Shaping a nanobody against a glutaredoxin domain-containing protein

The surface this nanobody covers combines a helix, a strand and neighbouring loops of a glutaredoxin domain-containing protein from Bacteria division WOR-3. All structures and outcomes here come from computer prediction, with nothing measured in the laboratory.

The target sequence is: MTAEKVALVFQIFAKENCPTCRKAQDVLSRLGVPAQVRYVDGPRATPENVAALAWHDWVDKMPLVLVTEETGANGPAGQTEKVIQRWDGSSIADRWFTVVRDWVSTHEVPGSDSPPPASA

The starting nanobody is: EVQLVESGGGLVQPGGSLRLSCAASGRTVSILREGWFRQAPGKGRELVASINLRSNREYYPDSVEGRFTISRDNAKRMVYLQMNSLRAEDTAVYYCAAKALISRDEKKDYWGQGTQVTVSS

Numbering runs sequentially along each chain, without an antibody scheme. Mutations are always in the binder, and the residues they touch are the target's. Each round is compared with the current lead, initially the starting nanobody.

What happens on changing lysine 99 to arginine and aspartate 109 to threonine? Both CDR3 residues rest against the target's Trp55, and Asp109 also hydrogen-bonds to it. Computed binding goes down. The variant has no reliable placement on the target, so neither mutation can be singled out.

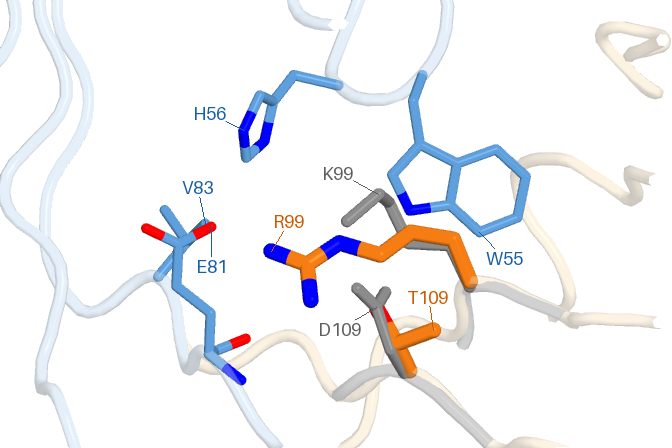
Lysine 99 to arginine and aspartate 109 to threonine, overlaid on the earlier pose near Trp55 and His56, with old side chains gray, new ones orange and target residues blue. Each close-up shows one of several predicted models, with close polar atoms joined by dashes; the text counts only contacts that most of the models share.

How about serine 50 to arginine with lysine 107 to proline? Ser50, in CDR2, lies against Trp55, while Lys107, in CDR3, forms a salt bridge with Asp57 but sits near the positive Arg86. The pair is predicted to be damaging. No dependable pose emerges; arginine may crowd Trp55, or proline may distort the loop.

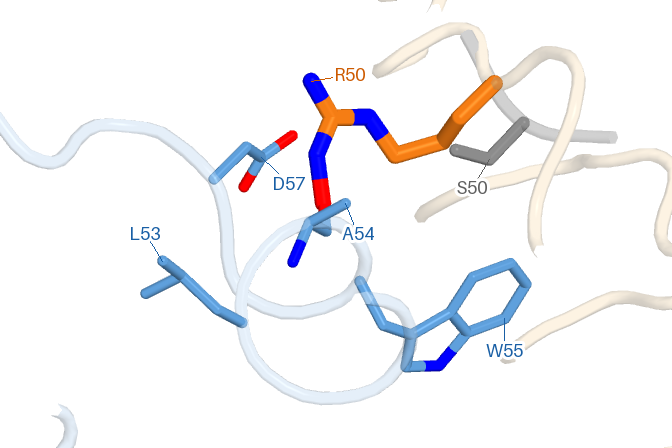
Serine 50 to arginine, beside the target's Ala54, Trp55 and Asp57.

Does greasier chemistry suit Trp55, with alanine 97 to isoleucine and lysine 99 to leucine, both CDR3 positions that touch it? This is predicted to destabilize the complex. The binding mode becomes uncertain, perhaps because branched side chains fit poorly around the ring.

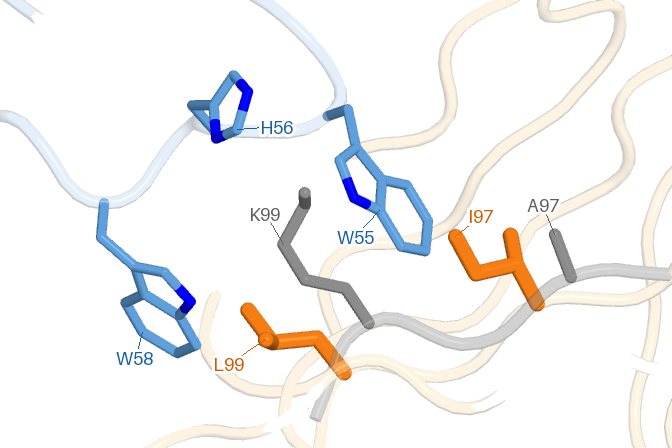
Lysine 99 to leucine and alanine 97 to isoleucine, near the target's Trp55 and His56.

What follows from tyrosine 59 to tryptophan and aspartate 109 to methionine? Tyr59, in CDR2, covers the helix residues Val50, Ala51 and Ala54, and Asp109 hydrogen-bonds to Trp55. Computed binding falls, with no trustworthy pose. Methionine is a poor hydrogen-bond partner, and tryptophan may be too broad for the helix surface.

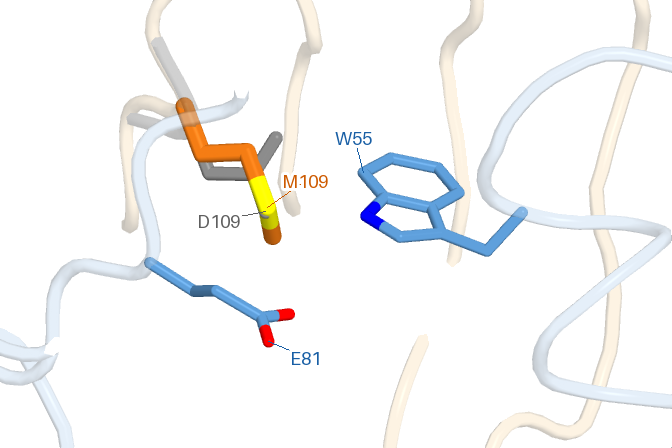
Aspartate 109 to methionine, overlaid on the earlier pose beside the target's Trp55 and Glu81.

Can tyrosine 59 to isoleucine and lysine 107 to alanine replace the ring on the helix and the charge near Asp57 and Arg86? The round is predicted to be damaging. The nanobody finds no settled position, possibly because isoleucine lacks tyrosine's flat face.

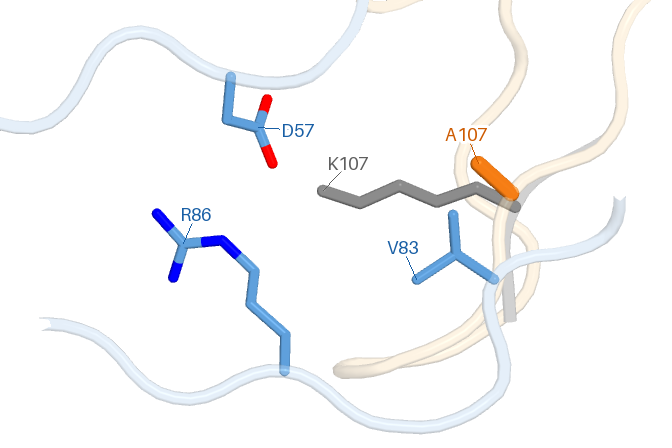
Lysine 107 to alanine, overlaid on the earlier pose near the target's Asp57, Val83 and Arg86.

Is there room for alanine 97 to isoleucine and alanine 98 to methionine? Ala97 sits against Trp55, which Ala98 only grazes. Computed binding goes down, and the pose is unresolved. Ile97 has now appeared in two unfavorable pairs, hinting at tight space, though it is never tested alone.

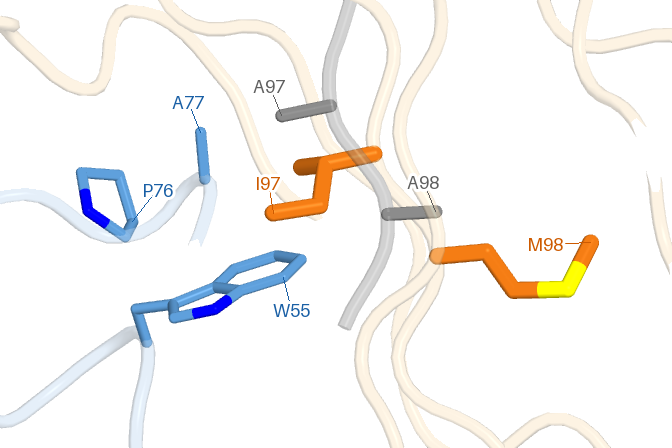
Alanine 97 to isoleucine and alanine 98 to methionine, near the target's Trp55, Pro76 and Ala77.

What if two CDR3 acids go, through glutamate 106 to glutamine and aspartate 109 to tryptophan? Glu106 makes a salt bridge with Lys82, and Asp109 bonds to Trp55. These mutations are predicted to destabilize the complex. Without a credible pose, the lost charge pair and the bulk at 109 both remain suspects.

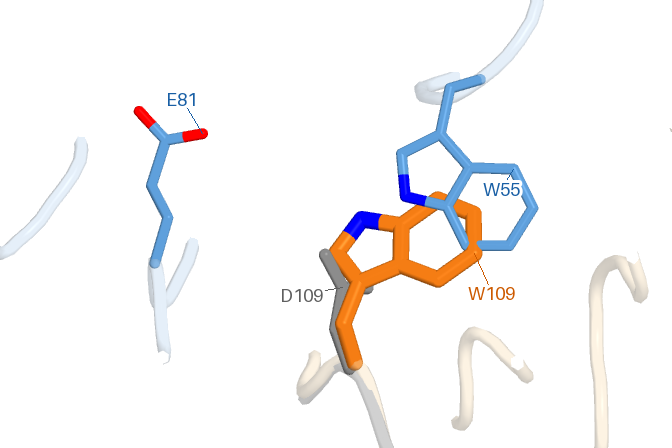
Aspartate 109 to tryptophan, overlaid on the earlier pose beside the target's Trp55 and Glu81.

How does lysine 99 to arginine fare alongside aspartate 105 to glycine? Lys99 touches Trp55, while Asp105, in CDR3, brushes Val83 and Ile84. The pair is predicted to be tolerated, with little change, and the starting nanobody remains the current lead. Arg99 keeps the Trp55 contact and hydrogen-bonds to His56, while Gly105 stays peripheral. A long, positive side chain seems to fit at 99.

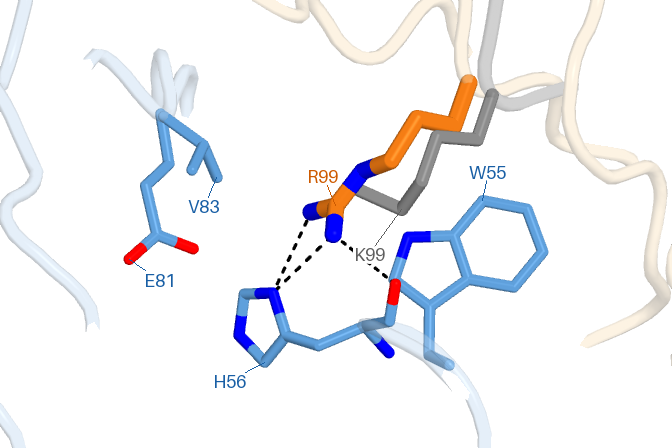
Lysine 99 to arginine, near the target's Trp55, His56, Glu81 and Val83.

What comes of arginine 57 to glycine with tyrosine 59 to methionine? The binder's Arg57, in CDR2, only skims Trp58, whereas Tyr59 lies on the helix. Computed binding drops, leaving no reliable pose. Either the missing ring or a more flexible backbone could be responsible.

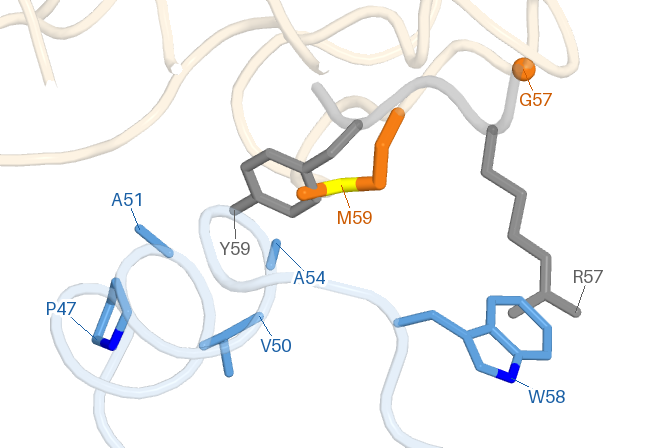
Tyrosine 59 to methionine and arginine 57 to glycine, near the target's Ala51, Ala54 and Trp58.

And arginine 57 to lysine, keeping the charge near Trp58, again with tyrosine 59 to methionine on the helix? This too is predicted to be damaging, with no clear placement. Since the change at 57 is mild, suspicion falls on losing Tyr59.

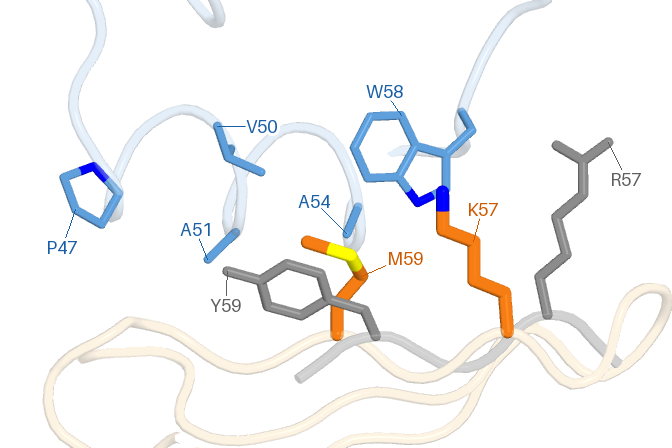
Tyrosine 59 to methionine and arginine 57 to lysine, near the target's Ala51, Ala54 and Trp58.

Do marginal contacts matter, as with glutamate 34 to histidine and aspartate 105 to threonine? Glu34, in CDR1, grazes Trp55, and Asp105 brushes Val83 and Ile84. Computed binding goes up, and this variant becomes the current lead. Both new residues remain marginal, while the binder's Ile102 replaces Glu106 against Lys82. CDR3 may have resettled, but the contacts do not clearly explain the gain.

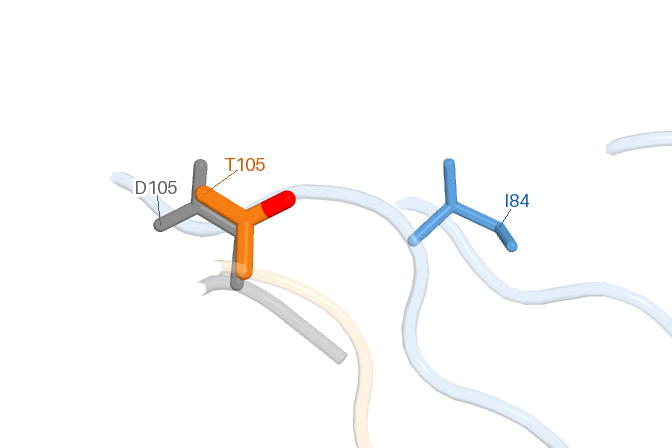
Aspartate 105 to threonine, beside the target's Ile84.

What about tyrosine 59 to leucine and aspartate 109 to tyrosine? Tyr59 now touches Ala51, Ala54 and Trp58. Asp109 bonds to Trp55 and pairs its backbone with Glu81, despite their like charges. The round is predicted to be severely damaging, and the pose is indeterminate. Leucine may cover the helix poorly, and tyrosine may overfill position 109.

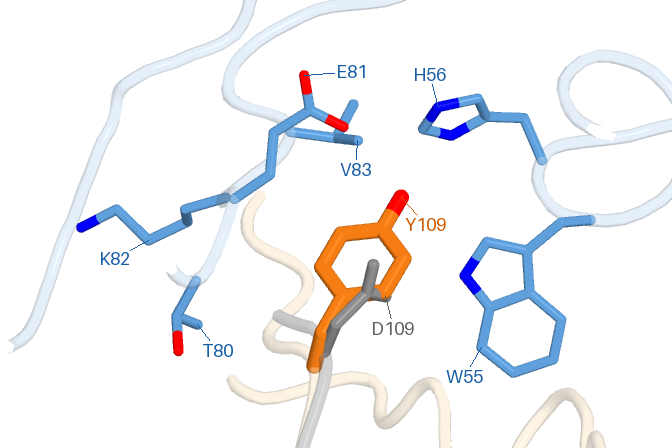
Aspartate 109 to tyrosine, overlaid on the earlier pose near the target's Trp55 and Glu81.

Where do lysine 99 to valine and aspartate 109 to histidine lead? Both originals touch Trp55, and Lys99 now hydrogen-bonds to His56. Computed binding goes down sharply. No convincing pose appears; valine cannot make that bond, and histidine's ring may crowd Trp55.

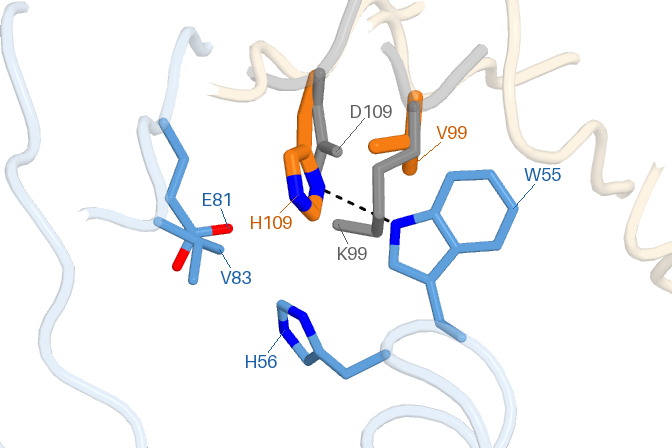
Aspartate 109 to histidine and lysine 99 to valine, near the target's Trp55, His56 and Glu81.

What do asparagine 52 to serine and lysine 107 to serine do? Asn52, in CDR2, has no lasting target contact. Lys107 now shares a backbone hydrogen bond with Val83 and remains near Arg86. The pair is predicted to be advantageous and joins the current lead. Ser52 makes no steady contact either, while Ser107 keeps the backbone bond and sheds the charge. Relieved repulsion may help, although alanine and proline also removed that charge, in unfavorable pairs on the starting design.

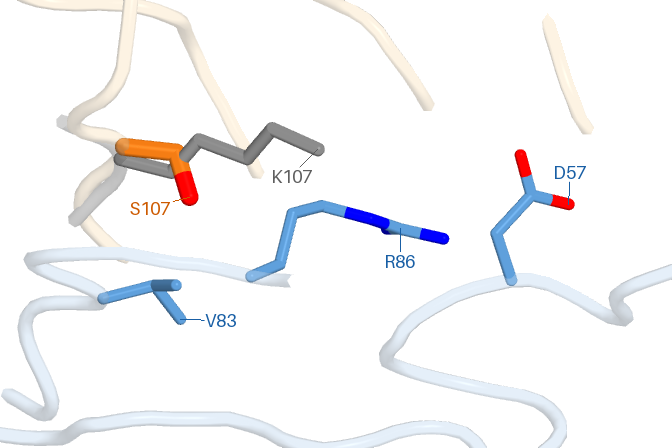
Lysine 107 to serine, near the target's Asp57, Val83 and Arg86.

Would alanine 98 to valine and aspartate 109 to phenylalanine suit Trp55, which the first skims and the second hydrogen-bonds to? They are predicted to destabilize the complex greatly. The pose is again uncertain, consistent with position 109 having little room for a ring.

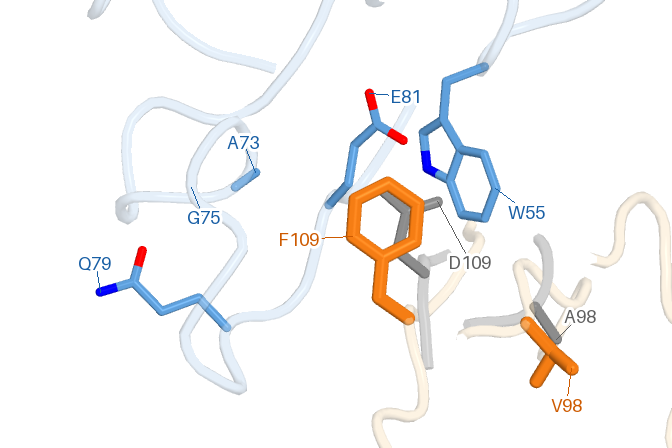
Aspartate 109 to phenylalanine and alanine 98 to valine, near the target's Trp55, Gln79 and Glu81.

What results from lysine 108 to aspartate with aspartate 109 to threonine? Lys108 rests on Thr80, and Asp109 bonds to Trp55 beside the negative Glu81. Computed binding rises, and both mutations enter the current lead. Asp108 lies against the positive Lys82. Thr109 keeps the Trp55 hydrogen bond, gives up the backbone bond and charge clash with Glu81, and touches Thr80, as the framework's Phe37 and Trp111 now do. Better charge matching probably helps, even though Lys99 now sits near Arg86. Thr109 was unfavorable alongside Arg99 in the starting design, so its value appears to depend on context.

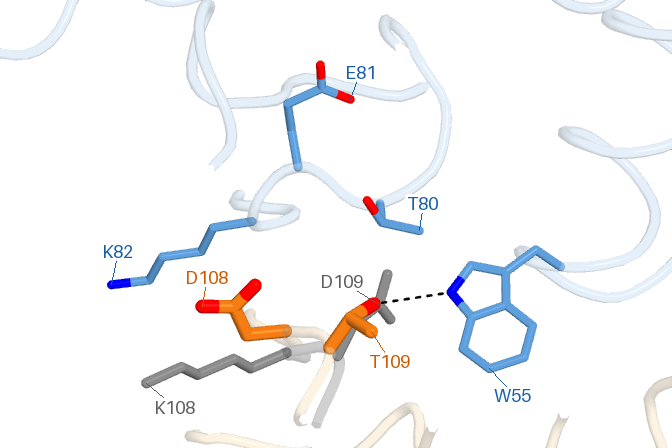
Aspartate 109 to threonine and lysine 108 to aspartate, near the target's Trp55, Thr80, Glu81 and Lys82.

The best design carries His34, Ser52, Thr105, Ser107, Asp108 and Thr109. Its predicted binding is far better than at the start, with a confidently modelled interface.

Its sequence is: EVQLVESGGGLVQPGGSLRLSCAASGRTVSILRHGWFRQAPGKGRELVASISLRSNREYYPDSVEGRFTISRDNAKRMVYLQMNSLRAEDTAVYYCAAKALISRTESDTYWGQGTQVTVSS

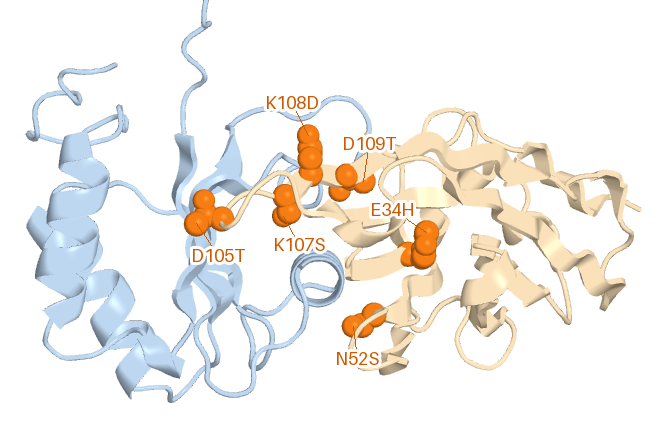
The whole final complex, with the target pale blue, the binder pale orange and side chains that differ from the start as orange spheres.

The predictions favor a binder that surrounds the target's Trp55 with Phe37, Leu47, small residues at 50 and 97, a long positive side chain at 99 and a compact hydrogen-bonding one at 109. Arg33 supplies a salt bridge to the target's Asp57, and Tyr59 covers its Ala51 and Ala54. Along the target's stretch from Thr80 to Gln85, they favor small, neutral polar residues at binder positions 105 and 107, with Ile102 and an acid at 108 against Lys82. They disfavor replacing Tyr59, enlarging 50, 97 or 98, branched hydrophobic residues at 99, and rings or methionine at 109. Because every mutation came in a pair, these preferences remain inferences.